# Designing a minibinder against thioredoxin

The target was thioredoxin from Actinomycetes.

Target sequence: MSDQHDETDRETGEDFLDGNVLGGELSAVFVRDLTGAYGRCGGCGHDGPVPAVRVWTAGPGIVARCQGCDHVLLRLVQTDTHLMLDASGFAEIRWPLE

Starting binder: LLLLLESLLEKVKNAKPSEIDSIIDEIREVGEIVSRSGSEKVVKMFFEVLAAAFRRIKSMDRDNRLMDIVKIIGKNHGDSKEYKQYEPHIN

Structure prediction before any mutation:
């Protein structure tokens, strides 16, 4: 399911999705729905809702990049033996507890 | 070259931990040859080798050598459909 946000950064024919796809893609990794979280980019400091990130799901796995500076925020790769997560590009991920 | 790639694909699919370094070296060496090739079929087959490598041996590739090999192909084949699926994963 694609839950499109009103994003103004969709320029230049890029083959990316918004971060709403991460809810399903990362459901095996995070107990809390990642699409309900906020993240701060470790590259530029941009802080915003996770759905605002740019996501590519083709190729060797899943990569999410900052919409502001294109910093790699998160990679998920599934191999025959491991599910491999690199989230080091996020300086912080947080969920509201409302 | 296609026969070489088919042989390499089988090596990758059956890779044992003790063979990982030599298999990655072979993929790199073949990737250098493929990069100089103009053949779409050869490039496509090489990406089948890479896809298998990412599934079979990526968890043991701590120095990210497989992605370095993708970059080798991108030098001459950056417009290929297969390369473009990998490009967003490159730092």
């Amino acid at each position: 399911m694609s839950d499109q946000h009103d994003e103004t950064d969709r320029e230049t024919g890029e083959d990316f999705l918004d971060g709403n796809v991460l809810g399903g893609e990362l459901s095996a990794v995070f107990v809390r729905d990642l699409t309900g979280a906020y993240g701060r980019c470790g590259g530029c400091g941009h802080d915003g809702p996770v759905p605002a990130v740019r996501v590519w799901t083709a190729g060797p796995g899943i990569v999410a990049r900052c919409q502001g500076c294109d910093h790699v925020l998160l990679r998920l790769v599934q191999t025959d033996t491991h599910l491999m997560l690199d989230a080091s590009g996020f300086a912080e991920i947080r969920w509201p507890l409302e | 070259l296609l026969l070489l790639l088919e042989s390499l694909l089988e090596k990758v699919k059956n890779a044992k931990p003790s063979e990982i370094d030599s298999i990655i070296d072979e993929i790199r060496e073949v990737g250098e040859i493929v990069s100089r090739s103009g053949s779409e079929k050869v490039v496509k087959m090489f990406f089948e080798v890479l896809a298998a490598a990412f599934r079979r041996i990526k968890s043991m590739d701590r120095d990210n050598r497989l992605m370095d090999i993708v970059k080798i192909i991108g030098k001459n084949h950056g417009d290929s459909k297969e390369y473009k699926q990998y490009e967003p994963h490159i730092n």

Every structure and outcome here came from computation, with nothing measured in an experiment.

## The binder's C-terminal end and helix 3

Trial 1, Y86W with H89I, gave a poorer predicted binder than the start. Binder Y86 had rested on target P60, while H89 had lain against target P60, G61, I62 and V63 and made backbone-mediated hydrogen bonds with A58 and R75. Isoleucine lacks histidine's polar ring and tryptophan adds bulk, but the variant could not be placed reliably, leaving the cause open.

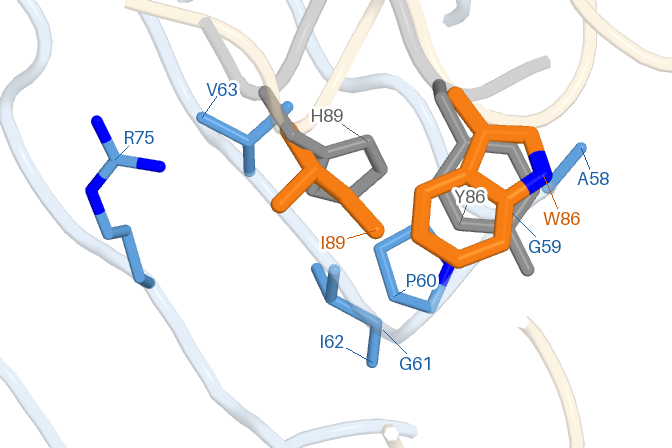
H89I and Y86W overlaid on the earlier pose near target A58–V63 and R75, with old side chains gray, new ones orange and target residues blue. In every panel, a dashed line is a polar contact in that particular model; only those that persist from model to model count as bonds in the text.

In trial 2, Q85L and P88Y were predicted to weaken binding. Binder Q85 had touched target A58, and P88 had sat against target W56, with a backbone hydrogen bond to R65. Proline often stacks well on tryptophan, and that fit may have been lost, though the new pose was uncertain.

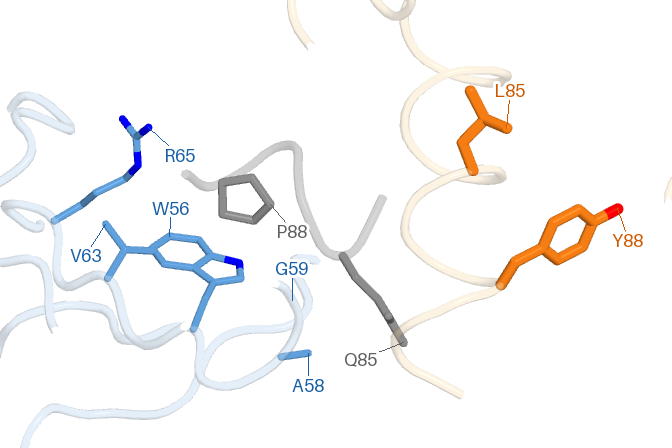
P88Y and Q85L overlaid on the earlier pose beside target W56, A58 and R65.

Trial 3 paired Y86S with I90Q, and computed binding went down. Serine is probably too small to cover target P60 as tyrosine had. Binder I90 had made a backbone hydrogen bond to target R65, whose fate was unclear without a dependable model.

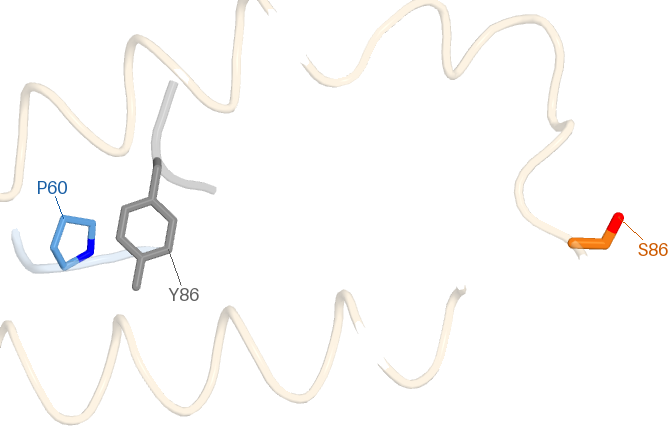
Y86S overlaid on the earlier pose beside target P60.

R55I and Q85I, in trial 4, were predicted to be deleterious. Binder R55 had hydrogen-bonded to target D80, backbone to backbone, and Q85 had met target A58. No convincing pose emerged, but β-branched isoleucines may have suited these helical positions less well.

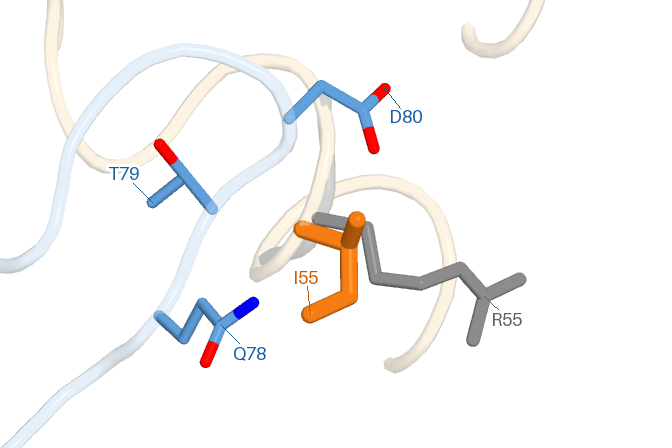
R55I overlaid on the earlier pose near target Q78, T79 and D80.

Trial 5, R55K with M67I, lowered computed binding. Lysine kept the charge and could in principle keep the backbone bond to target D80, while binder M67 had only grazed target P60. Those contacts did not explain the result, and the variant's placement was unresolved.

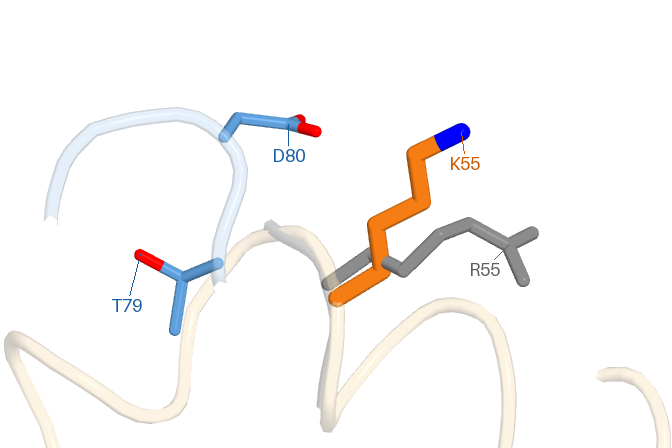
R55K overlaid on the earlier pose near target T79 and D80.

Q85V and P88W made trial 6 a poorer predicted binder. As in trial 2, a large aromatic replaced the proline against target W56 while the residue facing target A58 turned hydrophobic. Crowding was plausible, but there was no trustworthy pose to show it.

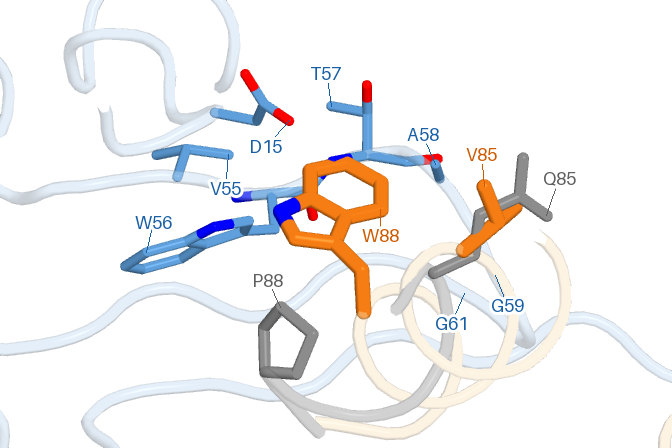
P88W and Q85V overlaid on the earlier pose around target W56, T57 and A58.

Trial 7 introduced R56H and H89V, which were predicted to weaken binding. Binder R56 had scarcely reached target D80, so losing H89's broad contact with target P60–V63 seemed the likelier cause. This complex was also uncertain, and the start remained the running best.

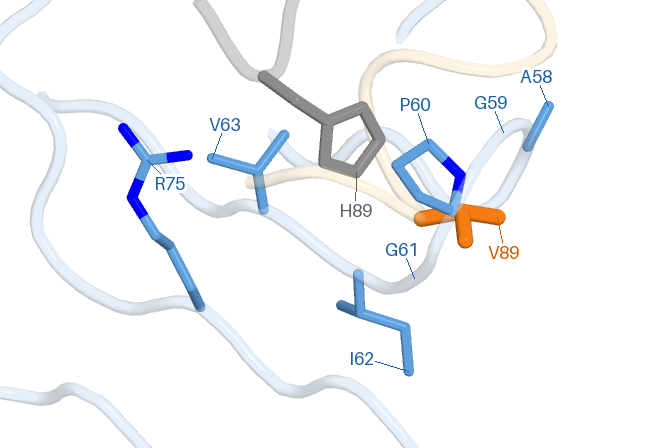
H89V overlaid on the earlier pose near target A58–V63 and R75.

## The target's hairpin from R75 to D86

Trial 8 combined F54Y and K58E and gave a far better predicted binder. Tyrosine kept an aromatic ring on target P60, and binder position 58 switched from target T79 to H82, which binder S59 no longer touched. Binder I57 gained a backbone hydrogen bond to target T79 and contact with M84, while binder M60 met target R75. The loop's new seating on the hairpin may explain the gain, though neither change was tested alone. Both entered the running best.

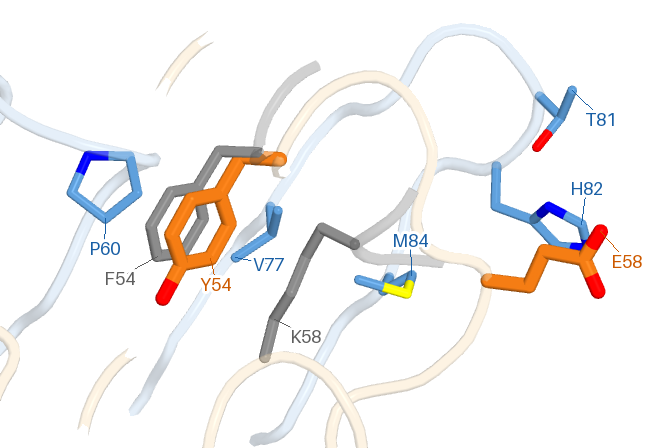
K58E and F54Y near target P60, V77 and H82, with the old binder overlaid on the new pose.

In trial 9, D63F and I90L raised computed binding. Binder position 63 gave up a salt bridge with target R75 and set a ring against P60 and V77, while L90 kept the backbone bond to target R65. Binder Y54 also reached target V77, and binder N64 hydrogen-bonded to target R75, although helix 5 lost contacts with target E14, A58 and G59. Covering nonpolar surface plausibly outweighed the lost charge pair. Both changes were carried forward.

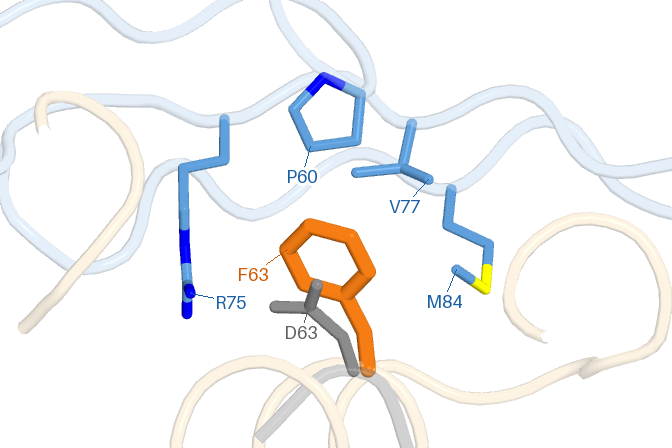
D63F among target P60, R75, V77 and M84.

M60V with N91R, trial 10, was predicted to be deleterious. Binder M60 had spanned target R75, M84 and D86, whereas the shorter valine reached only D86. Binder R91, replacing a marginal contact, touched target V72 and formed a salt bridge with D86, but approached the likewise positive R75. Lost packing or repulsion could have outweighed the new bridge.

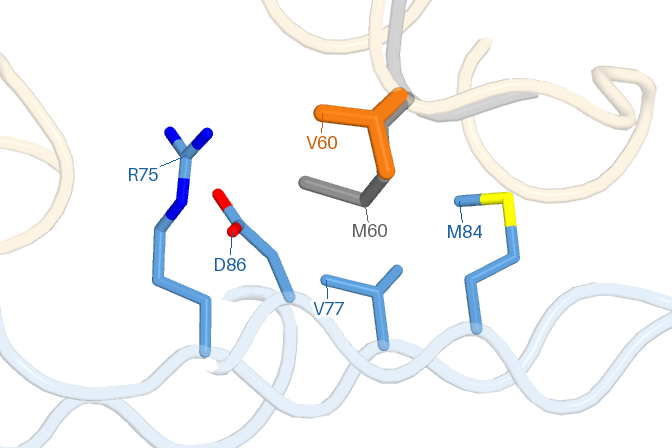
M60V beside target R75, M84 and D86.

Trial 11 brought I57R and E87P, and computed binding fell sharply. Binder I57 had made the backbone bond to target T79, while E87 had only brushed target R65. Arginine may have unsettled the loop, or proline may have distorted helix 5; with no reliable pose, both remained guesses.

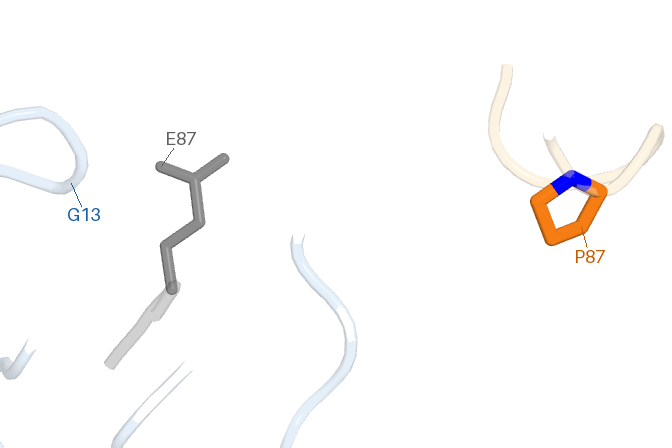
E87P overlaid on the earlier pose near target G13.

## The surface from target P60 to the hairpin

Y54F and H89M, in trial 12, were predicted to be neutral, leaving the running best unchanged. Without its hydroxyl, binder residue 54 kept target P60 but lost V77. Binder M89 retained target P60, G61 and V63, trading G59 and I62 for R75. The two effects may have been small or may have cancelled.

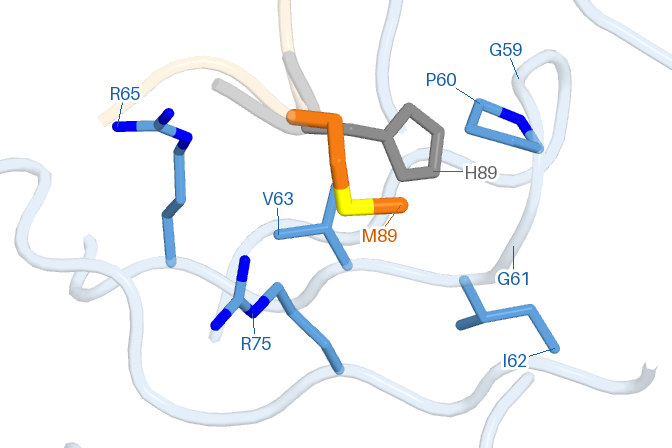
H89M against target G59–V63 and R75.

Trial 13, E58L with K84T, produced a poorer predicted binder. Leucine only skimmed target H82, where glutamate had packed, and threonine lost lysine's faint contact with target E11 and T12. Binder I57 lost its bond to target T79, and binder Y54 parted from target V77, suggesting a less well seated loop.

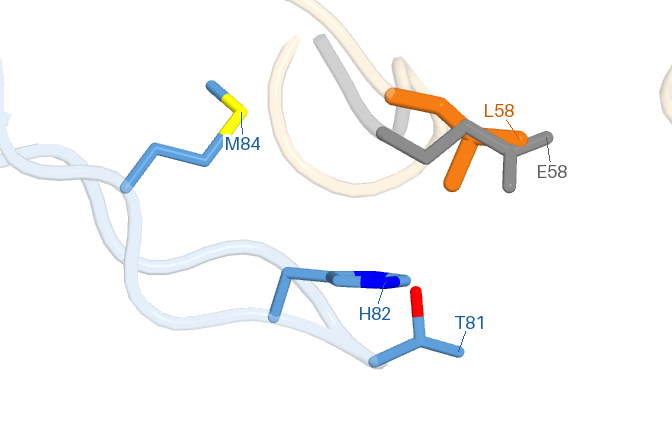
E58L beside target T81, H82 and M84.

With M67L and H89E in trial 14, computed binding went down. Binder E89 made a salt bridge and a backbone hydrogen bond with target R75, but kept only P60 and V63 of histidine's packing partners. Binder position 67 stayed peripheral. Target R75 gained contact with binder F63 but lost its bond to N64, and binder Y54 left target V77. A charge pair apparently could not replace the broader fit.

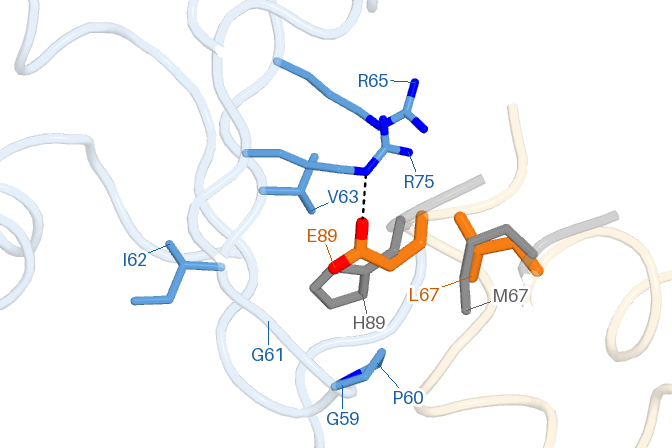
H89E and M67L near target P60, V63 and R75.

Trial 15's changes, E58R and F63N, were predicted to weaken binding greatly. Binder R58 left target H82 for glancing contact with Q78–D80, and the small, polar N63 kept target P60 but not V77. Binder Y54 also lost target V77, and binder M60 lost target R75. Restoring a positive charge at 58 and removing the ring at 63 may have undone the gains of trials 8 and 9.

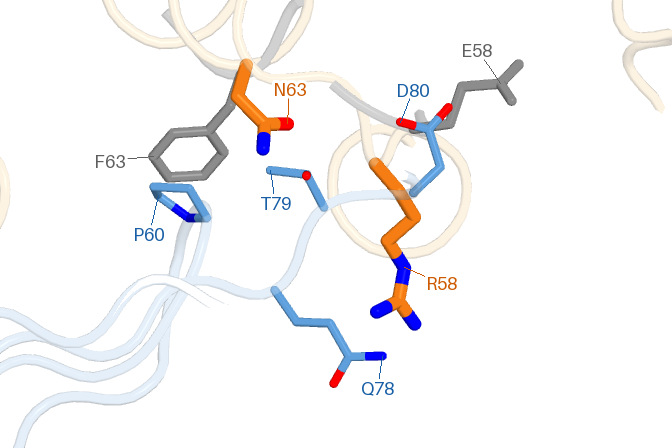
E58R and F63N near target P60 and Q78–D80, with the old binder overlaid on the new pose.

Y86I and H89W left computed binding about the same in trial 16 and were not kept. Isoleucine still covered target P60. Tryptophan hydrogen-bonded to the backbone of target A58 and stretched across P60–V63 to R75 and V77, while binder Y54 lost target V77. The site seemed to accept a larger ring without net benefit in this pairing.

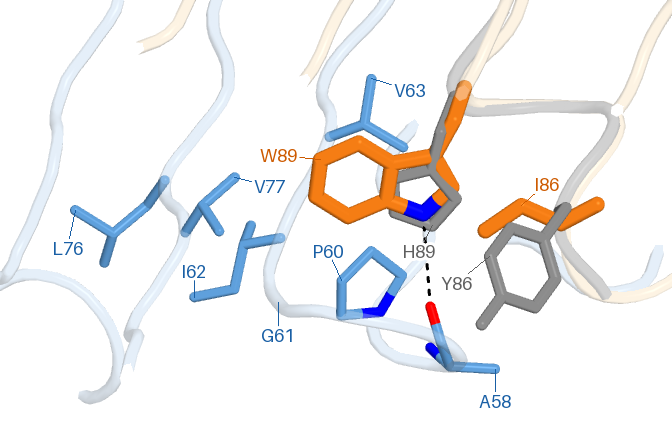
H89W and Y86I near target A58, P60–V63 and V77.

Trial 17 paired Q85A with H89M and was predicted to strengthen binding. Alanine, small and helix-favoring, settled against target A58, which glutamine had by then only grazed. Flexible methionine covered target P60–V63 and exchanged G59 for R75. H89M had been neutral alongside Y54F, so either Q85A helped here or Y54F had masked a benefit there. Both changes were kept.

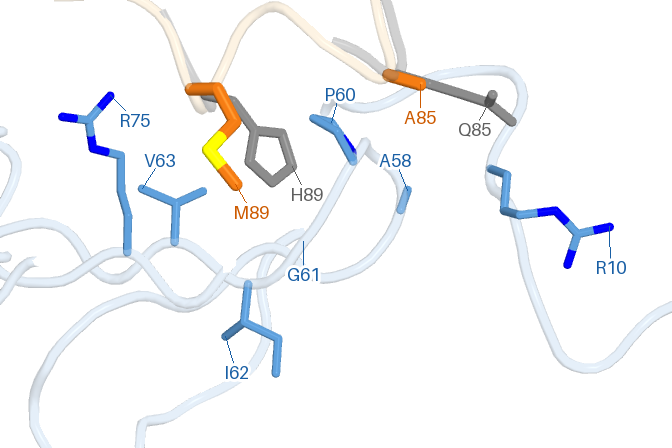
H89M and Q85A near target A58, P60–V63 and R75.

## The whole interface

The best design came from trial 17 and carried F54Y, K58E, D63F, Q85A, H89M and I90L. It was a far better predicted binder than the start, with a confidently modelled interface.

Final binder: LLLLLESLLEKVKNAKPSEIDSIIDEIREVGEIVSRSGSEKVVKMFFEVLAAAYRRIESMDRFNRLMDIVKIIGKNHGDSKEYKAYEPMLN

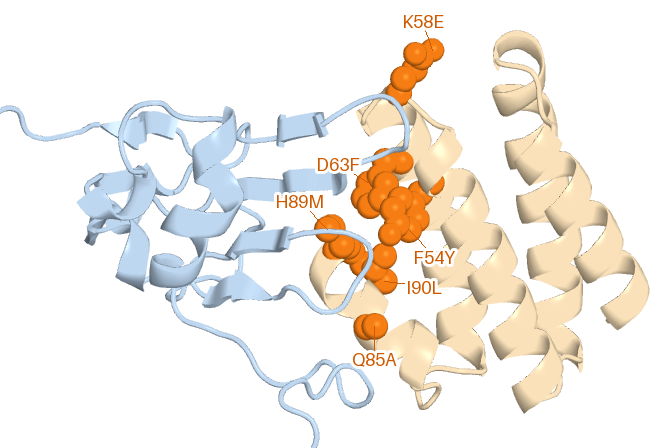
The final complex, with the target pale blue, the binder pale orange and side chains that differ from the start as orange spheres.

Because changes came in pairs, preferences at single positions were inferences. The predictions favored nonpolar cover for target P60 and V77, supplied by aromatic binder residues Y54 and F63, with Y86 also on P60. Along the hairpin, they favored binder E58 beside target H82, a long side chain such as M60 across target R75, M84 and D86, and a polar N64 bonding to target R75. At the binder's C-terminal end, they favored a small A85 against target A58, P88 against target W56, and a sizeable uncharged residue at 89 over target P60–V63. Backbone hydrogen bonds from binder positions 55, 57, 88 and 90 to target D80, T79 and R65 completed the interface.

The predictions disfavored pairs that shortened binder residue 60, put a small polar residue at 63 or 86, replaced E58 with leucine or arginine, or swapped P88 for a large aromatic. The same held for β-branched or acidic residues at 89, and for I57R with E87P. New salt bridges did not raise computed binding when packing was lost alongside them.